A nanobody against 40S ribosomal protein S13-2

An arginine sits in the middle of a helical patch on the target, lying against a tyrosine from the nanobody's CDR1 and meeting both side-chain and backbone atoms of CDR3. The target is 40S ribosomal protein S13-2 from lamiids, possibly just one domain of it. Nothing here is measured in a lab: the structures are predicted, and each effect is judged from how a model rates the interface.

Target sequence: MCVKSVTGSKILRILKAHGLAPEIPEDLYHLIKKAVAIRKHLERNRKDKDSKFRLILVESRIHRLARYYKKTKKLPPVWKYESTTASTLVA

Starting nanobody: QVQLQESGGGLVQPGGSLRLSCAASGSVTSIYNNGWYRQAPGKQRELVAAILHLDRLIYADSVKGRFTISRDNAKNTVYLQMNSLKPEDTAVYYCTAELEDSPLTYWGQGTQVTVSS

A model of the two together, with the target as the first chain:
Amino acid sequence: MCVKSVTGSKILRILKAHGLAPEIPEDLYHLIKKAVAIRKHLERNRKDKDSKFRLILVESRIHRLARYYKKTKKLPPVWKYESTTASTLVA
Amino acid sequence: QVQLQESGGGLVQPGGSLRLSCAASGSVTSIYNNGWYRQAPGKQRELVAAILHLDRLIYADSVKGRFTISRDNAKNTVYLQMNSLKPEDTAVYYCTAELEDSPLTYWGQGTQVTVSS
């Protein structure tokens, strides 16, 4: 299967059709992946204030989407985003 | 449906001030996040300021101390007070809103801010 450089949305739909999709909604998954990448960048570049602010914004969006998906039953109500273990949620 | 409309842009001299407003209309429920972005010709769109859930504030380094984001949730309106304007602030400014009950980010159509002598 082609990597995400084609389209993340198309790849996720194909995986769902074959029972291989992750439990996390596609848009939330991509935000978590972005947050993990930014956090990894900040480990090497602690003084990059713009990336620090970008991480705060991305994590706010993660929390908003998680609350929304719990209300609409697309996520279990006990599901939580934790920045320290978020890398285990994504490939 | 939610529509966002920016206002308050225009032409101003360096050192001047402008106040942008962005009103949300339509099926507006609880607003979670508001933001302001800008895009100068030939450049990528960049975050200027955001006011997040619980009124947490974010500013780009280039505007910190000069710009102030605020909102009036009763009017579903977010503001950007821009002081000590520089030619580098010239751009189209866009507002955003993210609601608690939608996965979407809503965008305005933009308002032009031009700082020139």
């Amino acid at each position: 299967m082609c990597v995400k450089s084609v389209t993340g949305s198309k790849i996720l739909r194909i995986l769902k059709a074959h029972g291989l999709a992750p439990e996390i909604p596609e848009d939330l998954y991509h935000l978590i992946k972005k947050a993990v990448a930014i956090r990894k960048h900040l480990e090497r570049n602690r003084k990059d204030k713009d990336s620090k602010f970008r991480l705060i914004l991305v994590e706010s969006r993660i929390h908003r989407l998680a609350r929304y998906y719990k209300k609409t039953k697309k996520l279990p109500p006990v599901w939580k985003y934790e920045s320290t273990t978020a890398s285990t949620l994504v490939a | 449906q939610v529509q966002l409309q920016e206002s308050g842009g225009g032409l101003v001299q360096p050192g001047g001030s402008l106040r942008l407003s962005c009103a949300a209309s339509g099926s507006v429920t609880s607003i979670y996040n508001n933001g302001w972005y800008r895009q100068a010709p030939g450049k990528q769109r960049e975050l200027v300021a955001a006011i997040l859930h619980l009124d947490r504030l974010i500013y780009a380094d280039s505007v910190k101390g000069r710009f102030t984001i605020s909102r009036d949730n009763a009017k579903n309106t977010v503001y950007l007070q821009m002081n000590s304007l520089k030619p580098e602030d010239t751009a189209v400014y866009y507002c955003t809103a993210e609601l608690e009950d939608s996965p979407l980010t809503y965008w305005g159509q933009g308002t032009q801010v031009t700082v020139s002598s």

Numbering is sequential along each chain, with no antibody scheme. The arginine is target R64, and its neighbors include the basic R61 and R67 and the hydrophobic F53, I56, L57 and Y68. Each round mutates the baseline, meaning the best design so far, and is compared with it. All mutations are in the binder.

Round 1. In CDR3, D101 grazes target Y68 and T105 grazes target R64. What does D101→S/T105→V do?

Result: Predicted affinity rises, and both mutations enter the baseline. S101 still brushes Y68, V105 lightly meets R61 and R64, and binder P103 gains a backbone hydrogen bond to R64. The loop may settle better around the arginine, though neither mutation can be credited alone.

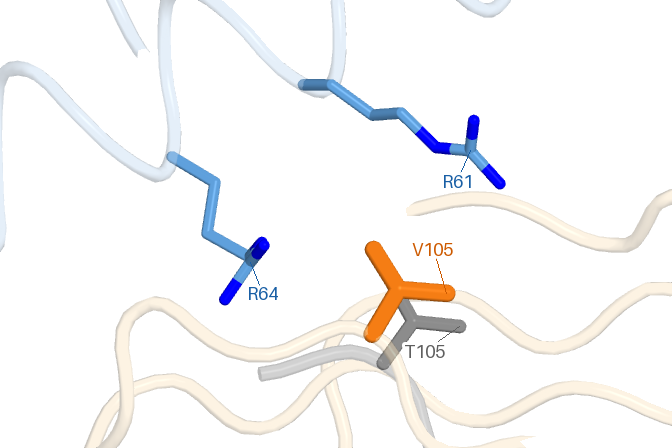
T105→V beside target R61 and R64, with the old side chain gray, the new one orange and target residues blue. Here and below, any dashes link polar atoms that lie close in one sampled model; the text goes by what most predictions agree on, which may be fewer bonds.

Round 2. Y32 in CDR1 lies against target R64. How does an acid fare there, with Y32→E?

Result: The calculation strongly disfavors it. E32 keeps contact with R64 and forms a salt bridge to target R67, but binder E100 loses its own bridge to R67. CDR3 also shifts: the backbone bond to R64 passes from P103 to L104, and P103 meets target L65. The new charge pair apparently displaces an existing one while sacrificing a useful ring.

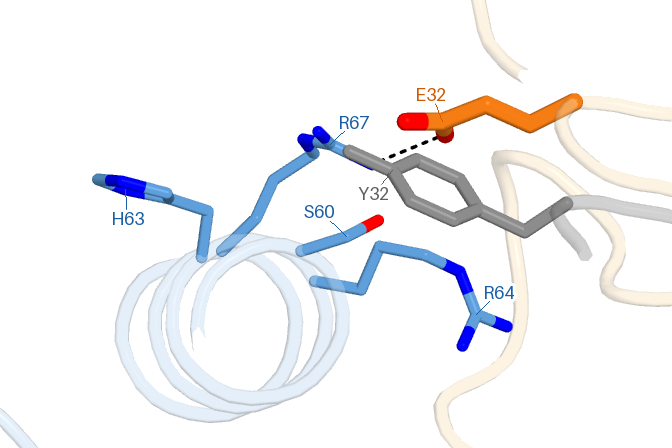
Y32→E near target S60, H63, R64 and R67.

Round 3. The binder's own L57, in CDR2, has no lasting contact with the target. What comes of L57→K?

Result: The variant is expected to be a stronger binder and becomes the baseline. K57 makes no lasting contact either, and binder L52 loses its contact with target L57. These contacts do not explain the gain.

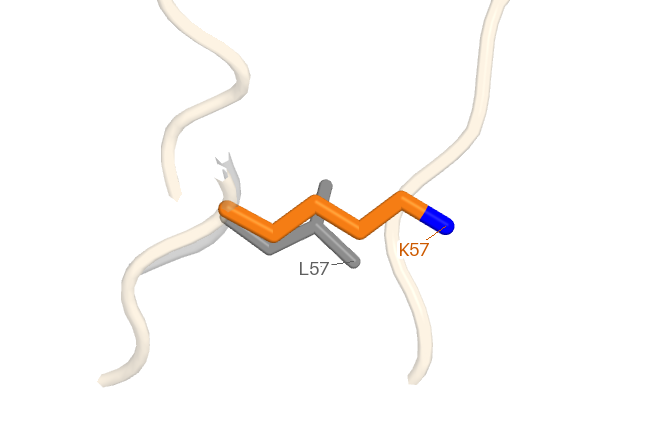
Binder L57→K, with no target residue close enough to draw.

Round 4. Y32 rests on target R64, while V105 in CDR3 skims R61 and R64. What happens with Y32→M/V105→K?

Result: The design is far less likely to bind, by the model, which finds no reliable placement for it. Methionine lacks the flat face that a ring offers an arginine, and lysine brings positive charge toward two arginines. Either could be responsible.

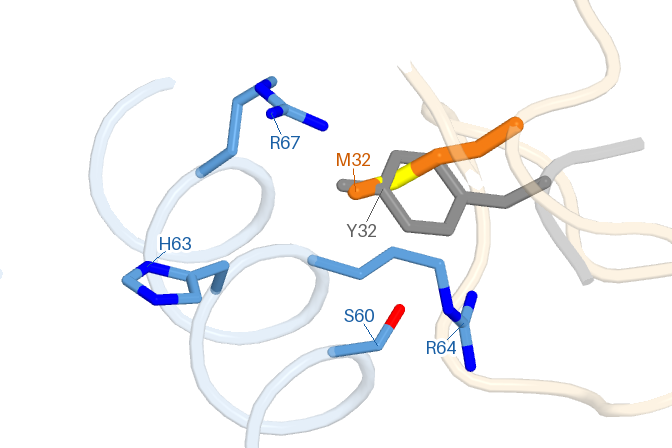
Y32→M near target S60, H63, R64 and R67.

Round 5. N33 in CDR1 hydrogen-bonds to target S60, and L52 in CDR2 sits against the same serine. How does N33→H/L52→N turn out?

Result: Predicted affinity falls sharply, leaving no trustworthy structure of the complex. The bulkier histidine may miss the hydrogen bond, or asparagine may be a poor substitute for leucine's nonpolar surface.

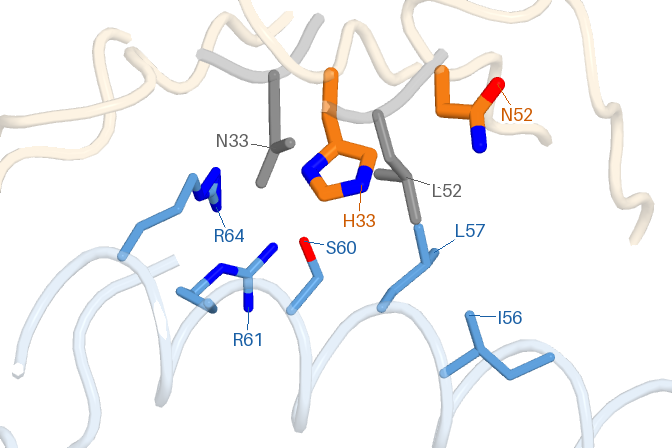
N33→H/L52→N among target I56, L57, S60, R61 and R64.

Round 6. P103 in CDR3 leans on target Y68, and its backbone hydrogen-bonds to R64. What is the effect of P103→L?

Result: The predicted effect is strongly negative, and the binding arrangement becomes uncertain. Leucine is also nonpolar, so proline probably contributes something more specific: a compact ring that fits the tyrosine and restrains the loop.

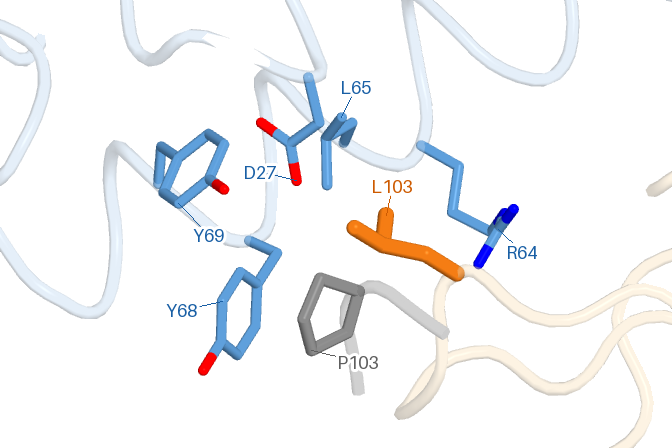
P103→L near target R64, L65, Y68 and Y69.

Round 7. S101 just reaches target Y68, and the backbone of S102 bonds to R64. Where does S101→Y/S102→D lead?

Result: This is expected to be a weaker binder. Y101 now lies against target K71, and D102 keeps the backbone bond. The contacts give no clear reason for the loss, but an added aromatic contact and an added acid evidently do not guarantee a gain.

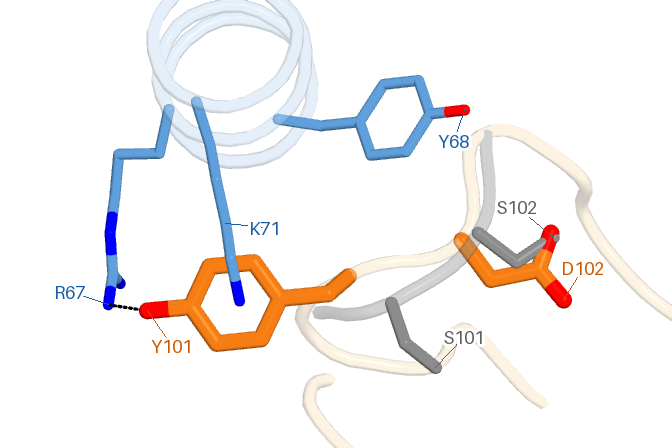
S101→Y/S102→D beside target R67, Y68 and K71.

Round 8. N33 bonds to target S60, while E98 in CDR3 nestles against R61 and R64 and forms salt bridges with both. What follows from N33→T/E98→D?

Result: Predicted affinity drops steeply. T33 only grazes target L57 and S60, without the hydrogen bond. D98 keeps the salt bridges but fits closely against R61 alone. Binder V105 moves onto R61, and P103 loses its bond to R64. Both new side chains may lack the reach of the originals.

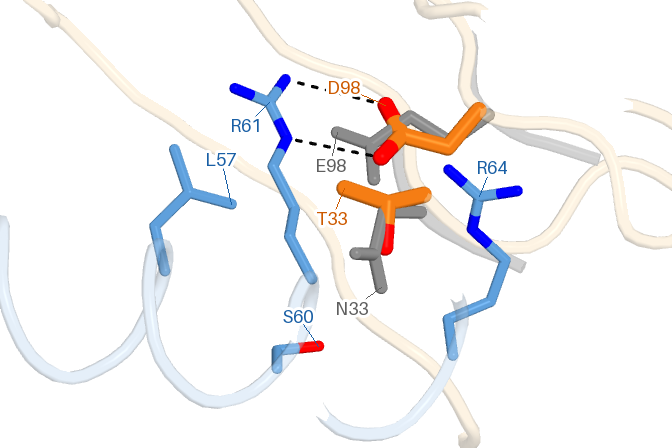
N33→T/E98→D near target L57, S60, R61 and R64.

Round 9. L52 covers target S60. What does the smaller, polar side chain of L52→S do?

Result: By the model, binding becomes much less likely, and no dependable complex emerges. Together with the asparagine in round 5, this suggests that the position needs nonpolar bulk, even though it faces a serine.

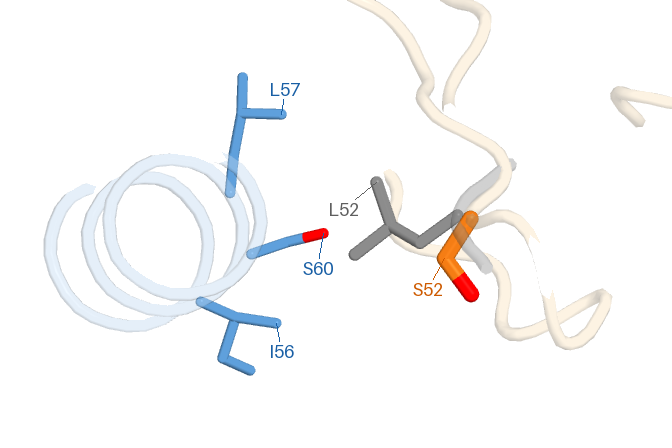
L52→S laid onto the baseline's pose, near target I56, L57 and S60.

Round 10. H53 in CDR2 has a glancing contact with target R67, and E98 pairs with R61 and R64. How does H53→E/E98→W fare?

Result: The pair is heavily disfavored by the calculation, which cannot settle on a binding mode. Tryptophan removes the charge that met both arginines and adds considerable bulk. That is a plausible cause, although the effect of E53 cannot be separated from it.

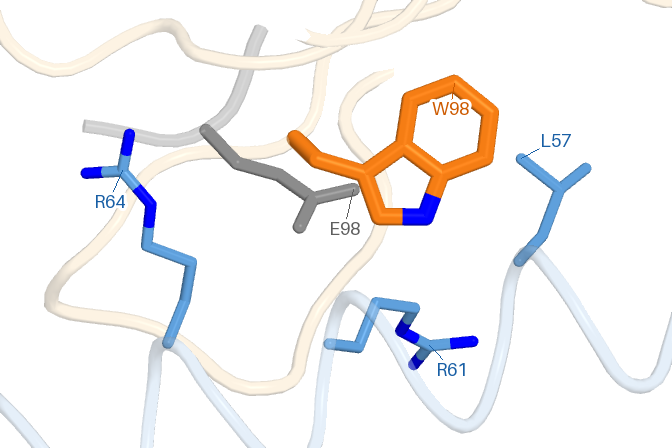
E98→W beside target L57, R61 and R64.

Round 11. Y32 contacts target R64, and E100 in CDR3 forms a salt bridge with R67. What happens when Y32→I/E100→F makes both nonpolar?

Result: A much weaker binder is expected, with no convincing placement on the target. Losing the ring at R64, the acid at R67, or both could account for it.

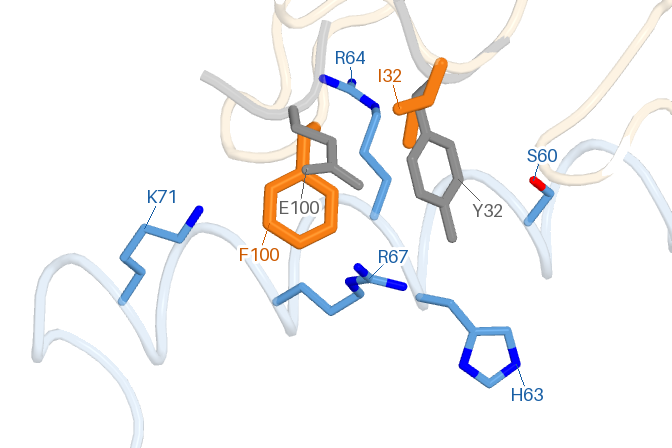
Y32→I/E100→F laid onto the baseline's pose, near target H63, R64, R67 and K71.

Round 12. S101 brushes target Y68, and S102 bonds to R64 through its backbone. What does S101→G/S102→T bring?

Result: Predicted affinity is essentially unchanged, so the baseline stays. G101 still brushes Y68 and T102 keeps the bond. A backbone contact can survive a change of side chain, which probably explains some of this tolerance.

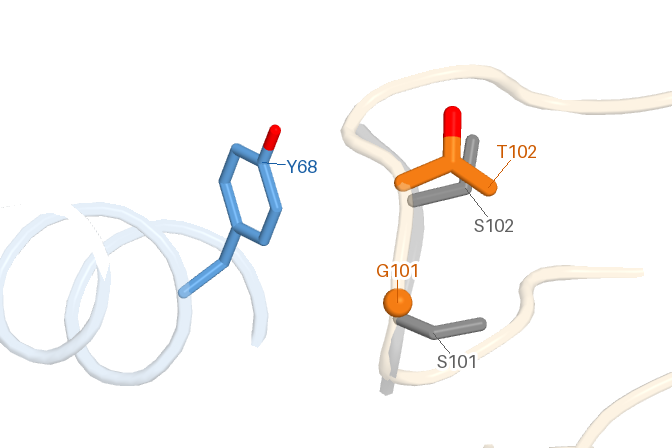
S101→G/S102→T beside target Y68.

Round 13. L99 in CDR3 makes a backbone hydrogen bond to target R64, and S101 sits at the edge of Y68. How does the model take L99→Y/S101→K?

Result: The predicted effect is positive, and both mutations are carried forward. Y99 keeps the backbone bond, K101 still only grazes Y68, and binder V105 now rests firmly against target R61. Neither new side chain gains a contact, so the benefit may come through the shape of the loop.

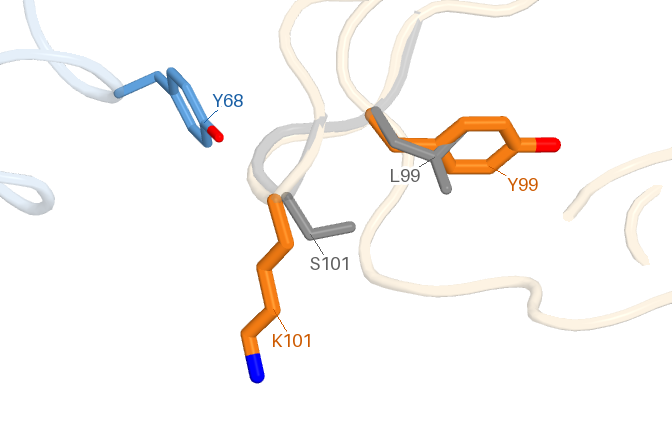
L99→Y/S101→K beside target Y68.

Round 14. E98 bridges to target R61 and R64, and E100 to R67. What is the outcome of E98→G/E100→T?

Result: Predicted affinity plunges, and the model no longer places the nanobody with any certainty. Neither replacement can form a salt bridge, so this arginine-rich face is presumably left without its charge partners.

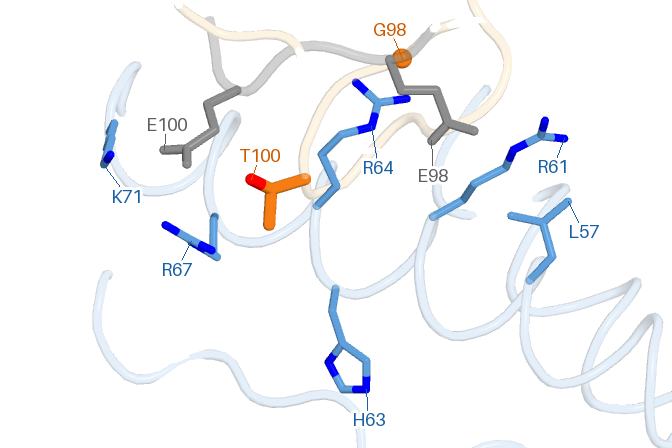
E98→G/E100→T laid onto the baseline's pose, near target R61, R64 and R67.

Round 15. L54 in CDR2 makes no persistent contact with the target. What does L54→G do?

Result: The calculation is about neutral, and the mutation is not kept. G54 also stays clear of the target, while binder H53 gains a hydrogen bond to R67 without evident benefit. The leucine side chain seems to contribute little.

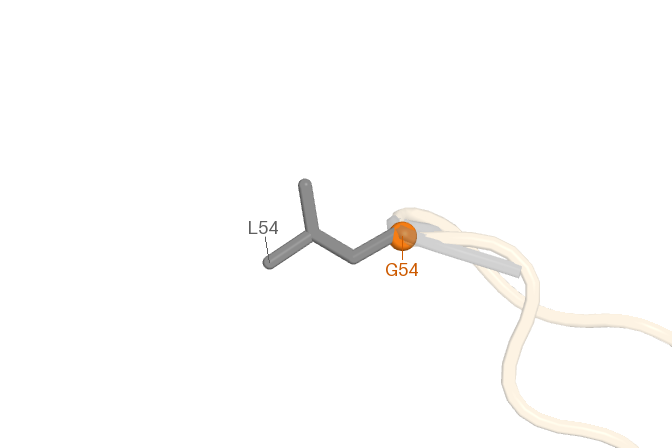
L54→G, with no target residue close enough to draw.

Round 16. Y32 lies along target R64, and Y59 in CDR2 lightly meets F53. What comes of Y32→L/Y59→W?

Result: The variant is far less likely to bind, by the model, and its position on the target is unresolved. As with methionine and isoleucine, a nonpolar chain may be no substitute for the ring at 32, but the larger W59 could share the blame.

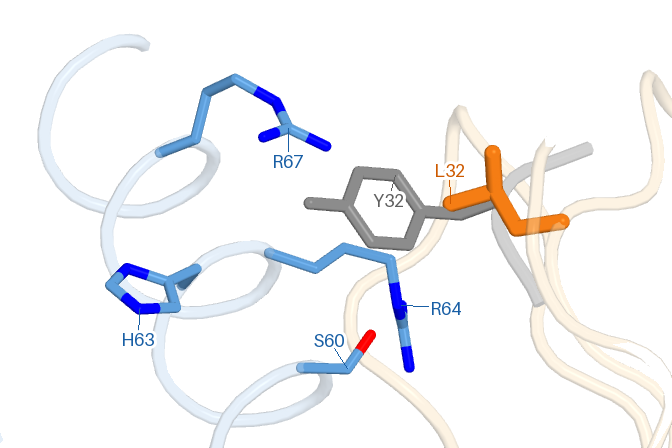
Y32→L near target S60, H63, R64 and R67.

Round 17. Y32 faces target R64. How does a basic residue fare there, with Y32→R?

Result: The calculation goes strongly against it and yields no credible complex. Repulsion from R64 and R67 may contribute. Since acidic and nonpolar replacements also fare badly, the likelier common cause is loss of the tyrosine ring.

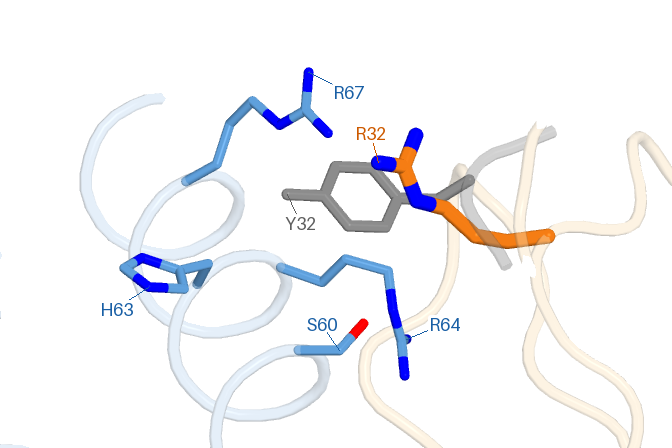
Y32→R near target S60, H63, R64 and R67.

Round 18. E98 fits against target R61 and R64 and pairs with their charges. What does E98→D do on its own?

Result: Predicted affinity falls. D98 retains the salt bridges and its fit against R64, but not against R61. Binder T96 gains a hydrogen bond to R61, and N33 meets target L57. With the charge unchanged, the shorter reach is the likely cost.

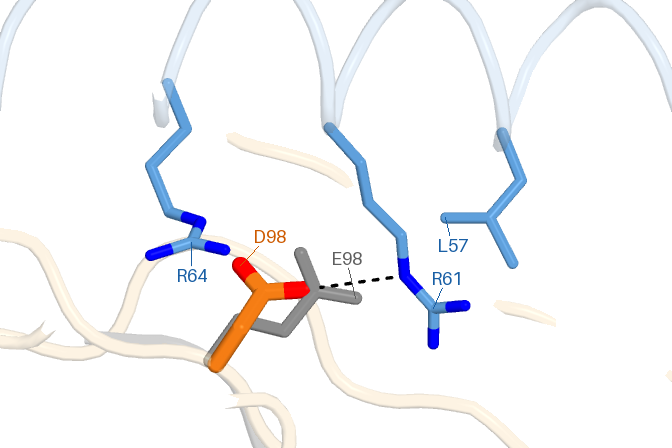
E98→D beside target L57, R61 and R64.

Round 19. E98 offers a negative charge to target R61 and R64. What about E98→Q, which is similar in size but neutral?

Result: The predicted effect is severely negative, with no well-defined complex. Losing the charge costs more than shortening the chain did in round 18, suggesting that charge comes first here and length second.

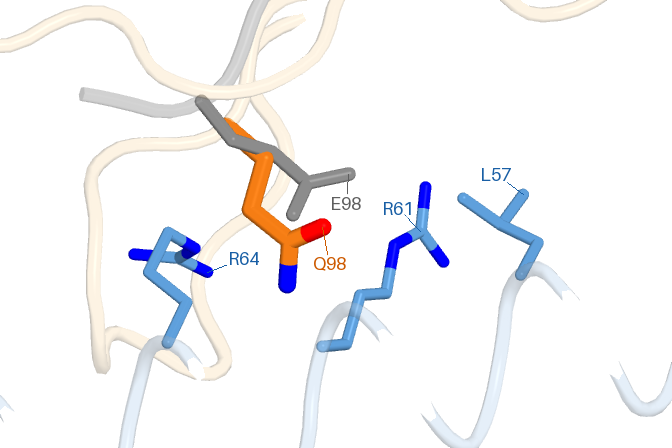
E98→Q laid onto the baseline's pose, near target L57, R61 and R64.

The best design is the one from round 13, which differs from the start by L57→K/L99→Y/D101→K/T105→V. It is expected to be a much stronger binder than the starting nanobody, and its interface is modelled with confidence.

Final nanobody: QVQLQESGGGLVQPGGSLRLSCAASGSVTSIYNNGWYRQAPGKQRELVAAILHLDRKIYADSVKGRFTISRDNAKNTVYLQMNSLKPEDTAVYYCTAEYEKSPLVYWGQGTQVTVSS

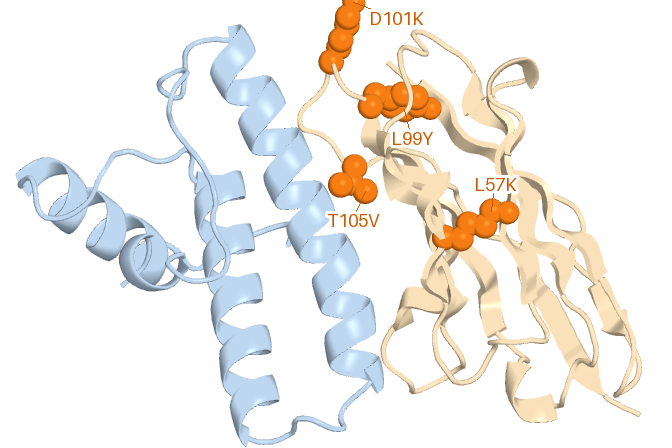
The final complex, with the target pale blue, the binder pale orange and the side chains that differ from the start as orange spheres.

For this target, the predictions favor a binder built around R64 and its neighboring arginines. Position 98 needs glutamate, with the charge and length to engage R61 and R64. Position 32 favors tyrosine against R64, 103 proline against Y68, and 52 a bulky nonpolar residue over S60. The backbone at 99, 102 and 103 should stay in reach of R64. Binder E100, paired with R67, and N33, bonded to S60, also look worth keeping, though they change only alongside other mutations.

Beyond this core, binder L47, R56, I58 and A60 cover the target's hydrophobic patch of F53, I56 and L57, binder Y37 bonds to R61, and binder D61 meets K49. These positions are untested.

The predicted gains come at the margins, with lysine at 57 and with the paired CDR3 mutations that leave Y99, K101 and V105, and position 54 tolerates glycine. The calculations argue against shortening or neutralizing E98, replacing the rings of Y32 or P103, making L52 small and polar, and adding an acid that competes with an existing salt bridge.